Client: This site on MraZ, a transcriptional regulator from the PVC group, mixes oily aromatic patches with charged side chains. How does a binder cover the former without stranding the latter?

The target sequence: MFYGEHEHSIDRKGRLIIPSKFREFFKENYVERFFITRGLDSCLFVFTEDEWKKQESRFKSLSFTNSEARQFNRLYFSGACEVNCDRQGRILVPQYLKDFAKIKREVVIVGVSNRIEIWSKELWQEFYKNTKDSFEKIAENIFGSGESPSLAN

The starting minibinder, 91 residues long: SAEKLLQLLKLPNRMAISFYRFVRENGIRDERLIRRYGEIIDDAWDNGMDALAAHFSTDDEAEQREIERRAERDVAALNRALLEFVRRQRS

A model of the two together, with the target as the first chain:
């Protein structure tokens, strides 16, 4: 289980150190391979191999006549990148994923239970400003005014 | 269209972030309780991703609308569970 917010920087080669608490979990559970893909927000998802296999199994039977399904498959699966943690605890983030998440140098690495997320610090601050309200207010923004929640951008 | 469903699926993630921040900020150290709600969050995420997969497995618009309504109910249920957790910690 991953949680916590960790500020780090990505180097010029695209290498990013994984927080030591997460690396301790990897050692205890023999996690060696990871998959990075586009997140649902403007961020990156990092999955362990086991969690990635769950994603692959879940989307096994996409309808070929559904254009949105084909687009999702390209962005989420075909755009995924397999990575390993090096001896210094770093993973390589390819440029096309950094571009998607608007990552330049400073990042926030966030544990979200079964996955890790990588955010540019600027986009994290914007996201955090919009979600620092209580759980009660999050629900009000979705369901408090009717059936059609507004989820702008 | 999957647009509404994709926007709904951002919410379990945002609620998870808010939950773990609440746990940290309030010094909650009951590991069994944190794990229990972590499992509820994980189940809601899986249900949401299953809804997305179901949406992409059909071209029937009526079926897609029913999937969206179920996803809305699942997100609302997650929110109620997390609000109950918060209220119990304040009592």
């Amino acid at each position: 289980m991953f949680y916590g917010e960790h500020e780090h920087s990505i180097d010029r080669k695209g290498r990013l150190i994984i927080p030591s608490k997460f690396r301790e979990f990897f050692k205890e559970n023999y996690v060696e391979r990871f998959f990075i893909t586009r997140g649902l927000d403007s961020c990156l998802f990092v999955f362990t191999e086991d969690e990635w296999k769950k994603q692959e199994s879940r989307f096994k039977s996409l309808s070929f006549t559904n254009s949105e399904a084909r687009q999702f498959n390209r962005l989420y699966f075909s755009g995924a990148c397999e990575v390993n943690c090096d001896r210094q605890g770093r993973i390589l983030v390819p440029q096309y994923l950094k571009d998607f998440a608007k990552i330049k140098r400073e990042v926030v690495i966030v544990g979200v239970s079964n996955r890790i997320e990588i955010w540019s610090k600027e986009l994290w601050q914007e996201f955090y400003k919009n979600t620092k309200d209580s759980f009660e207010k999050i629900a009000e923004n979705i369901f408090g005014s009717g059936e059609s929640p507004s989820l702008a951008n | 269209s999957a647009e509404k469903l994709l926007q709904l699926l951002k919410l379990p993630n945002r609620m998870a972030i808010s939950f773990y921040r609440f746990v940290r900020e309030n010094g909650i150290r009951d590991e069994r309780l944190i794990r229990r709600y972590g499992e509820i969050i994980d189940d809601a995420w899986d249900n949401g991703m299953d809804a997305l997969a179901a949406h992409f497995s059909t071209d029937d618009e009526a079926e897609q609308r029913e999937i969206e309504r179920r996803a809305e109910r699942d997100v609302a249920a997650l929110n109620r569970a997390l609000l109950e957790f918060v209220r119990r910690q304040r009592s």

Consultant: It has to match each patch locally. Every structure and binding outcome here is predicted from a modelled interface rather than measured. Each mutant is built on the best design so far, the template, and compared with it.

Client: Which way does binding move with binder arginine 14 to proline, alanine 16 to serine and aspartate 59 to serine?

Consultant: Downward, by prediction. Position 14 loses its salt bridge to target Asp41 and its contact with Phe127, and the binder shifts. Ser59 still bonds to target Thr65. Proline may distort the first helix, though its effect isn't isolated.

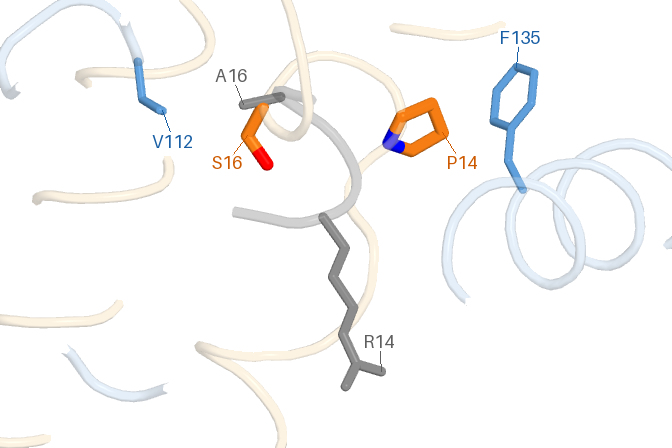
Arginine 14 to proline and alanine 16 to serine near target Val112 and Phe135, with old side chains gray, new ones orange and target residues blue. Each close-up shows one of several predicted models, with close polar atoms joined by dashes; the description keeps to bonds found in a majority of the models.

Client: Are glutamine 7 to glutamate, tyrosine 20 to phenylalanine and methionine 49 to phenylalanine harmful?

Consultant: No, they are predicted to help, and this becomes the template. Phe20 adds target Val112 to its contacts and Phe49 adds target Tyr76, while Glu7 leaves target Leu151. Broader nonpolar contact plausibly explains the gain.

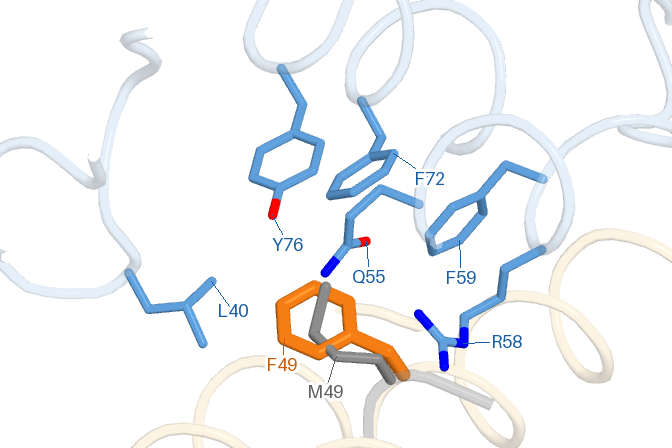
Methionine 49 to phenylalanine near target Arg58, Phe59 and Tyr76.

Client: Would it bind differently with tryptophan 45 to alanine and phenylalanine 56 to leucine?

Consultant: Yes, more weakly in the model. Alanine cannot reach the target's Phe45, Phe47 and Arg115 as tryptophan does, and Leu56 loses target Phe59. Either shrinkage could contribute.

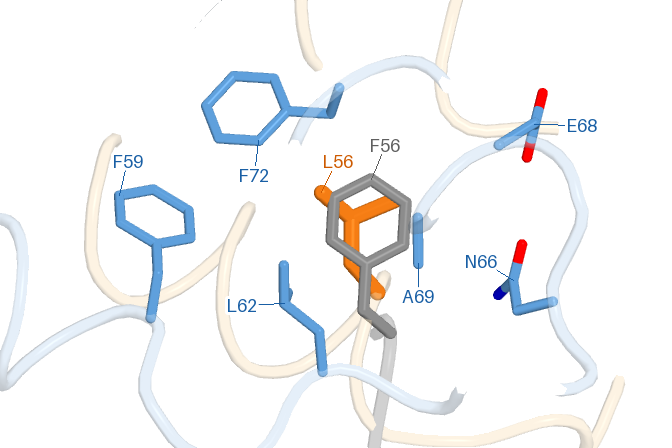
Phenylalanine 56 to leucine near target Phe59, Leu62 and Phe72.

Client: Would isoleucine 17 to glutamate, arginine 21 to lysine and arginine 35 to leucine raise or lower binding?

Consultant: They are expected to lower it sharply. Glu17 puts a charge against target Trp124 and Phe127, close to the like-charged Glu117, and Lys21 lacks arginine's salt bridge to target Glu5. Both look costly, whereas Leu35 still touches target Met1.

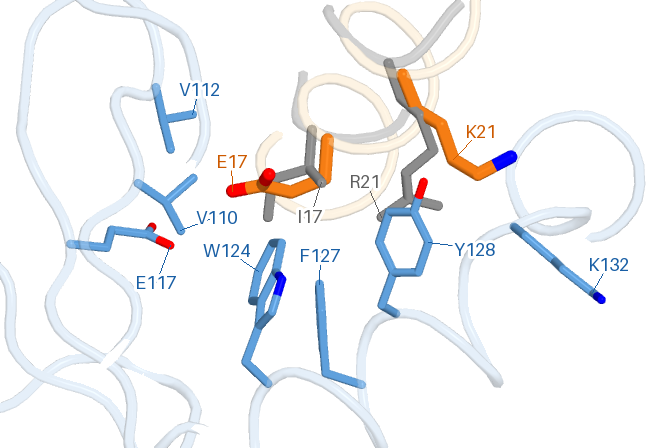
Isoleucine 17 to glutamate and arginine 21 to lysine near target Glu117, Trp124 and Tyr128.

Client: Do aspartate 50 to glutamate, arginine 80 to lysine and arginine 90 to histidine favour or disfavour the complex?

Consultant: Neither, by prediction. Either acid at 50 pairs with target Arg58, and the other two positions hardly meet the target.

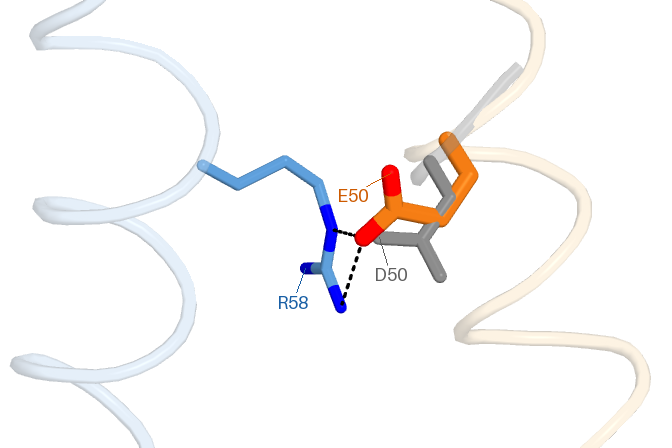
Aspartate 50 to glutamate beside target Arg58.

Client: Do phenylalanine 22 to leucine, tryptophan 45 to phenylalanine and aspartate 50 to glutamate weaken binding?

Consultant: No, modelled binding looks unaffected. Leu22 still meets target Phe135, the smaller ring at 45 keeps tryptophan's partners, and Glu50 preserves the salt bridge.

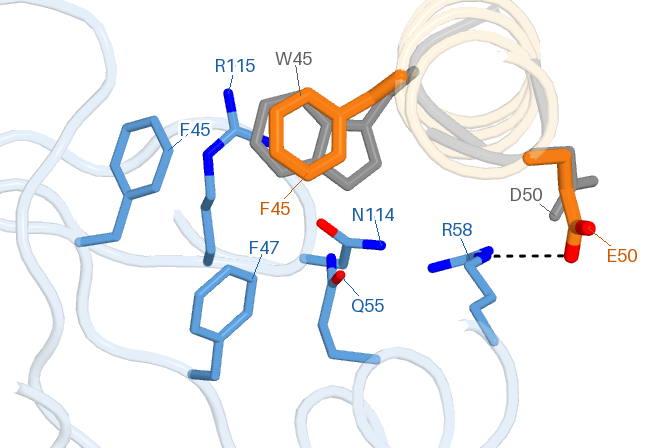
Tryptophan 45 to phenylalanine and aspartate 50 to glutamate near target Phe45, Phe47 and Arg58.

Client: Which way does binding go with alanine 2 to isoleucine and tryptophan 45 to arginine?

Consultant: No real shift is predicted. Ile2 still touches target Glu68, without the backbone hydrogen bond. Arg45 trades aromatic partners for hydrogen bonds to target Asn114 and the Val112 backbone, perhaps offsetting repulsion from target Arg115.

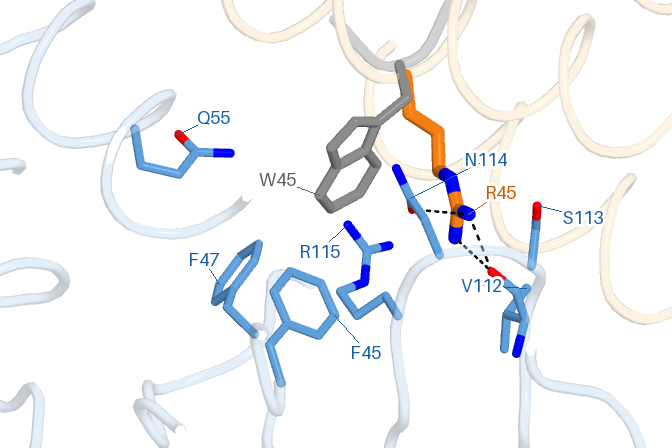
Tryptophan 45 to arginine near target Val112, Asn114 and Arg115.

Client: Are glutamate 3 to arginine, serine 18 to asparagine and alanine 76 to valine likely to hurt?

Consultant: No, they compute as neutral. Arg3 stays peripheral, Asn18 adds a bond to the target's Thr131 backbone, and Val76 reaches target Phe143. These extra contacts bring no evident benefit.

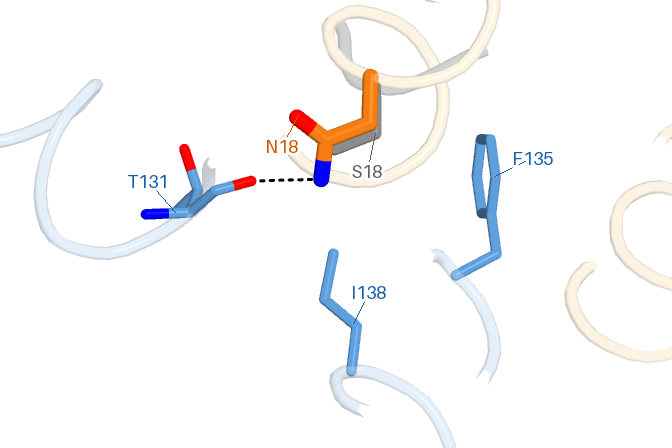
Serine 18 to asparagine near target Thr131 and Phe135.

Client: Would arginine 80 to leucine and valine 86 to isoleucine make any difference?

Consultant: Essentially none is expected. Leu80 picks up target Pro149, and Ile86 rests on target Phe135 as valine does.

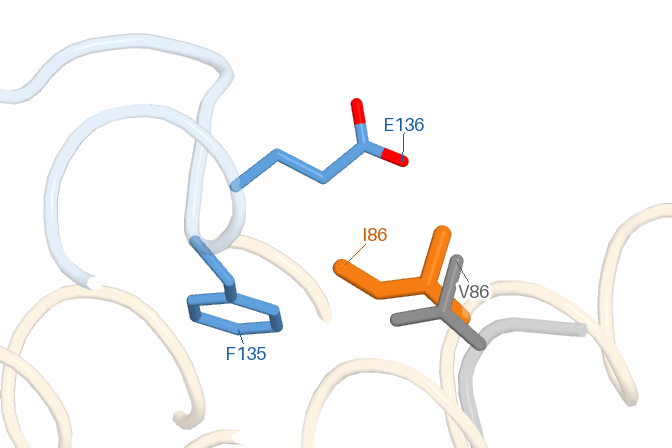
Valine 86 to isoleucine near target Phe135 and Glu136.

Client: Should phenylalanine 19 to tyrosine and phenylalanine 49 to methionine raise or lower binding?

Consultant: Lower it, the model suggests. Tyr19 keeps target Phe135, but Met49 gives up target Tyr76. That supports a role for the ring at 49 in the earlier gain, although the new hydroxyl at 19 could also matter.

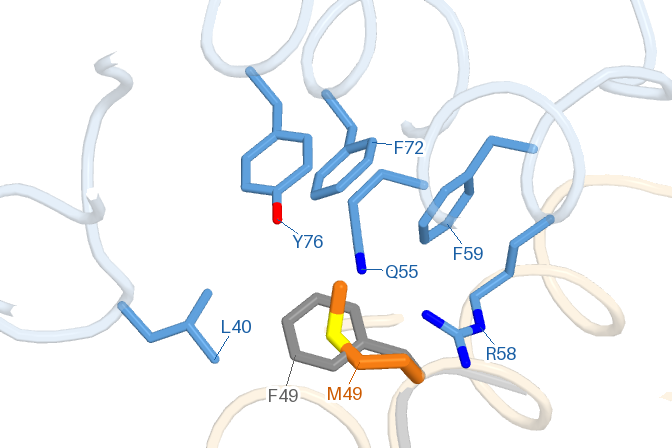
Phenylalanine 49 to methionine near target Arg58, Phe59 and Tyr76.

Client: Is the complex favoured or disfavoured by lysine 10 to phenylalanine, asparagine 13 to isoleucine and histidine 55 to glutamine?

Consultant: Strongly disfavoured, by prediction. Phe10 and Ile13 touch target Leu40, but isoleucine cannot replace asparagine's hydrogen bonds to target Arg115 and Glu117. Stranding those charges is a plausible cause. Position 55 loses only a glancing contact.

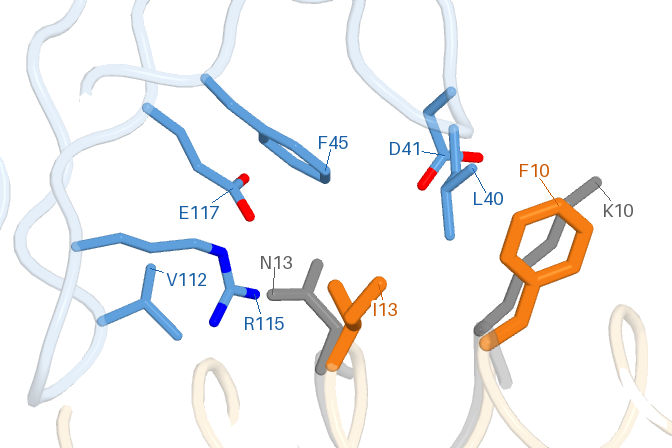
Asparagine 13 to isoleucine and lysine 10 to phenylalanine near target Leu40, Arg115 and Glu117.

Client: Do aspartate 42 to alanine, histidine 55 to methionine and leucine 82 to valine weaken binding?

Consultant: Yes, in the model they do. Ala42 loses the hydrogen bond to target Ser113, and Val82 largely withdraws from target Phe135, while position 55 remains marginal. Either loss may count.

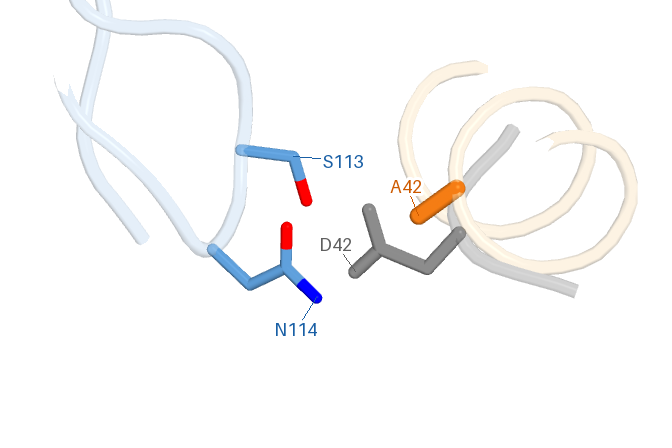
Aspartate 42 to alanine near target Ser113 and Asn114.

Client: Where does binding head with leucine 11 to proline and aspartate 42 to glycine?

Consultant: Predicted binding deteriorates. Position 11 loses target Ile142, and position 42 again loses its bond to target Ser113. Proline and glycine may also destabilise their helices.

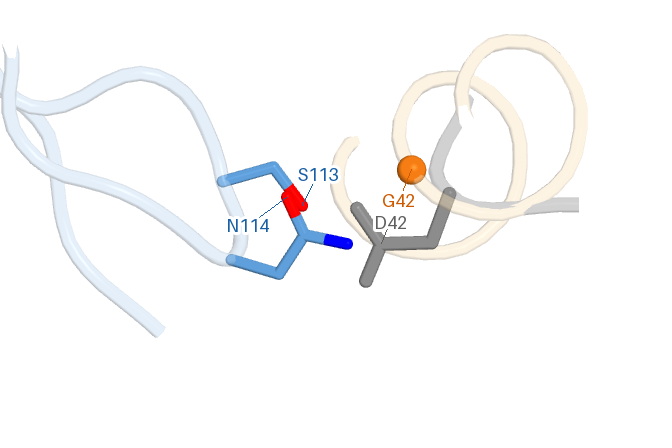
Aspartate 42 to glycine near target Ser113 and Asn114.

Client: Is there likely harm in phenylalanine 56 to tyrosine and arginine 69 to alanine?

Consultant: No, the prediction is neutral. Binder position 69 is off the interface, and Tyr56 keeps the target's Leu62, Glu68, Ala69 and Phe72. Like leucine, it loses target Phe59, so that contact alone seems dispensable.

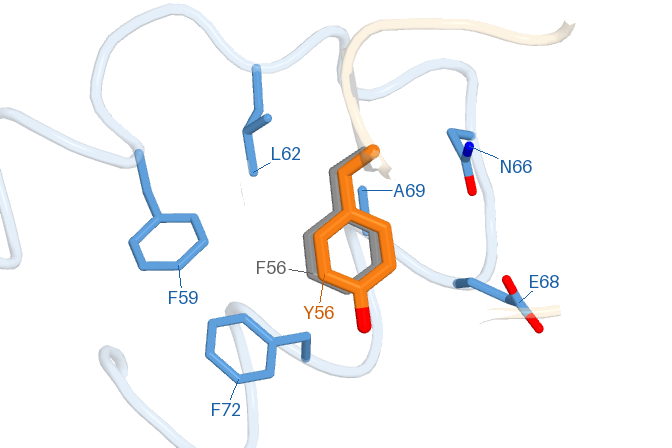
Phenylalanine 56 to tyrosine near target Phe59, Leu62 and Phe72.

Client: Would binding differ with leucine 52 to aspartate, histidine 55 to tyrosine and alanine 76 to lysine?

Consultant: Yes, it is predicted to be far weaker. Asp52 abandons leucine's contacts with target Phe59 and Phe72, and a charge beside that oily patch is probably expensive. Tyr55 finds no lasting partner, while Lys76 touches target Phe143.

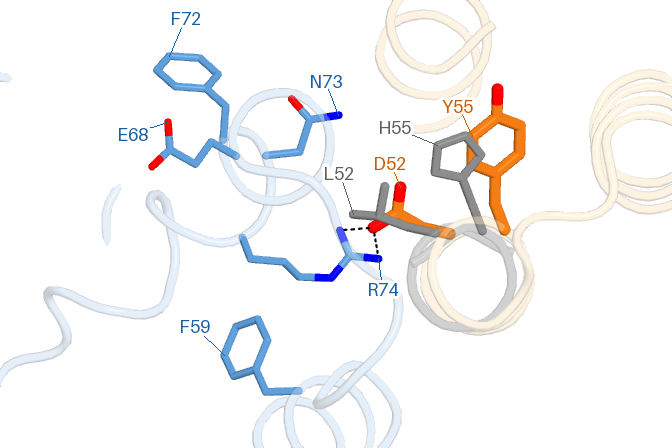
Leucine 52 to aspartate and histidine 55 to tyrosine near target Phe59, Glu68 and Phe72.

Client: Would asparagine 13 to arginine and arginine 14 to proline raise or lower binding?

Consultant: Lower it, by prediction. Arg13 forms salt bridges to target Asp41 and Glu117, but Pro14 gives up target Asp41 and Phe127. A helix disturbed by proline may outweigh the new pairing.

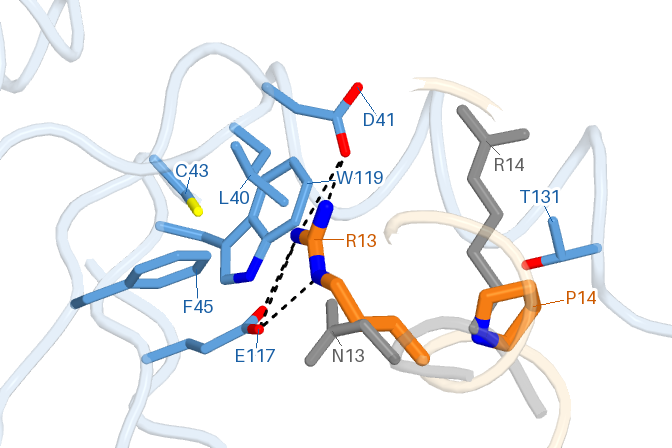
Asparagine 13 to arginine and arginine 14 to proline near target Asp41, Glu117 and Thr131.

Client: Do asparagine 13 to arginine and methionine 15 to aspartate favour or disfavour the complex?

Consultant: They favour it in the model, making this the template. Where asparagine offers hydrogen bonds, Arg13 bridges target Asp41 and Glu117 and lies against Leu40 and Trp119. Asp15 loses methionine's faint contacts. The binder shifts, and its Lys10 replaces its Arg14 in pairing with target Asp41. Arg13 is the likelier contributor, though neither change is tested alone.

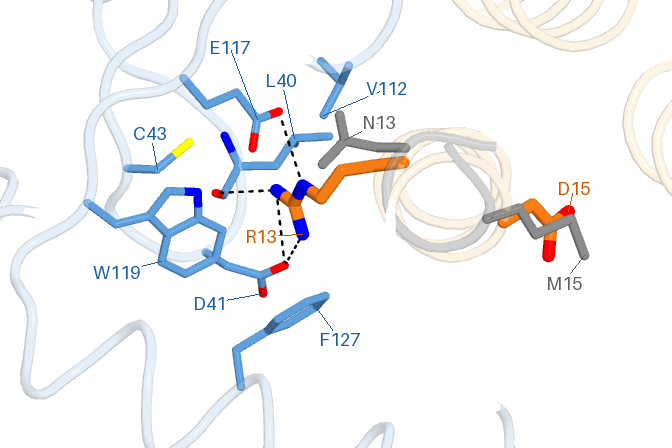
Asparagine 13 to arginine and methionine 15 to aspartate near target Asp41, Glu117 and Trp119.

Client: Which design comes out best, and what does this target want?

Consultant: The best predicted binder carries glutamine 7 to glutamate, asparagine 13 to arginine, methionine 15 to aspartate, tyrosine 20 to phenylalanine and methionine 49 to phenylalanine. Its interface is modelled with confidence.

Its sequence: SAEKLLELLKLPRRDAISFFRFVRENGIRDERLIRRYGEIIDDAWDNGFDALAAHFSTDDEAEQREIERRAERDVAALNRALLEFVRRQRS

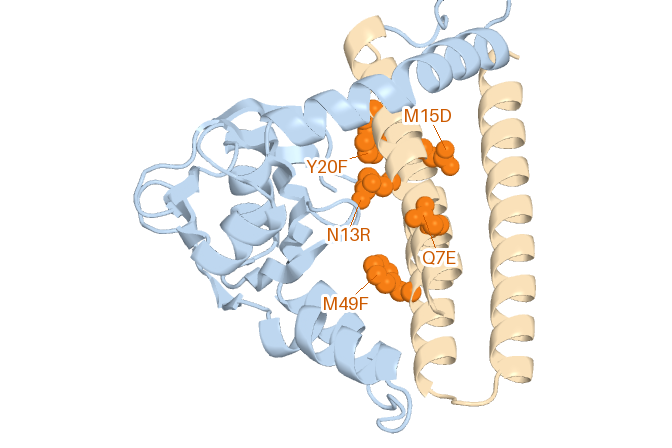
The final complex, with the target pale blue, the binder pale orange and side chains that differ from the start as orange spheres.

Consultant: On the binder's first helix, the predictions favour arginine at 13 facing target Asp41 and Glu117, nonpolar residues at 17 and 20, and Arg21 paired with target Glu5. On the second, they favour Asp42 bonding to target Ser113, an acid at 50 for target Arg58, and Phe49, Leu52 and an aromatic at 56 over the patch around target Phe59 and Phe72. Binder position 45 accepts several large side chains, while the conservative changes on the third helix bring no gain.

The predictions argue against acids at 17 or 52, a greasy residue at 13, tiny side chains at 42 or 45, and proline within the first helix. Because the changes come in groups, each single-position preference remains an inference.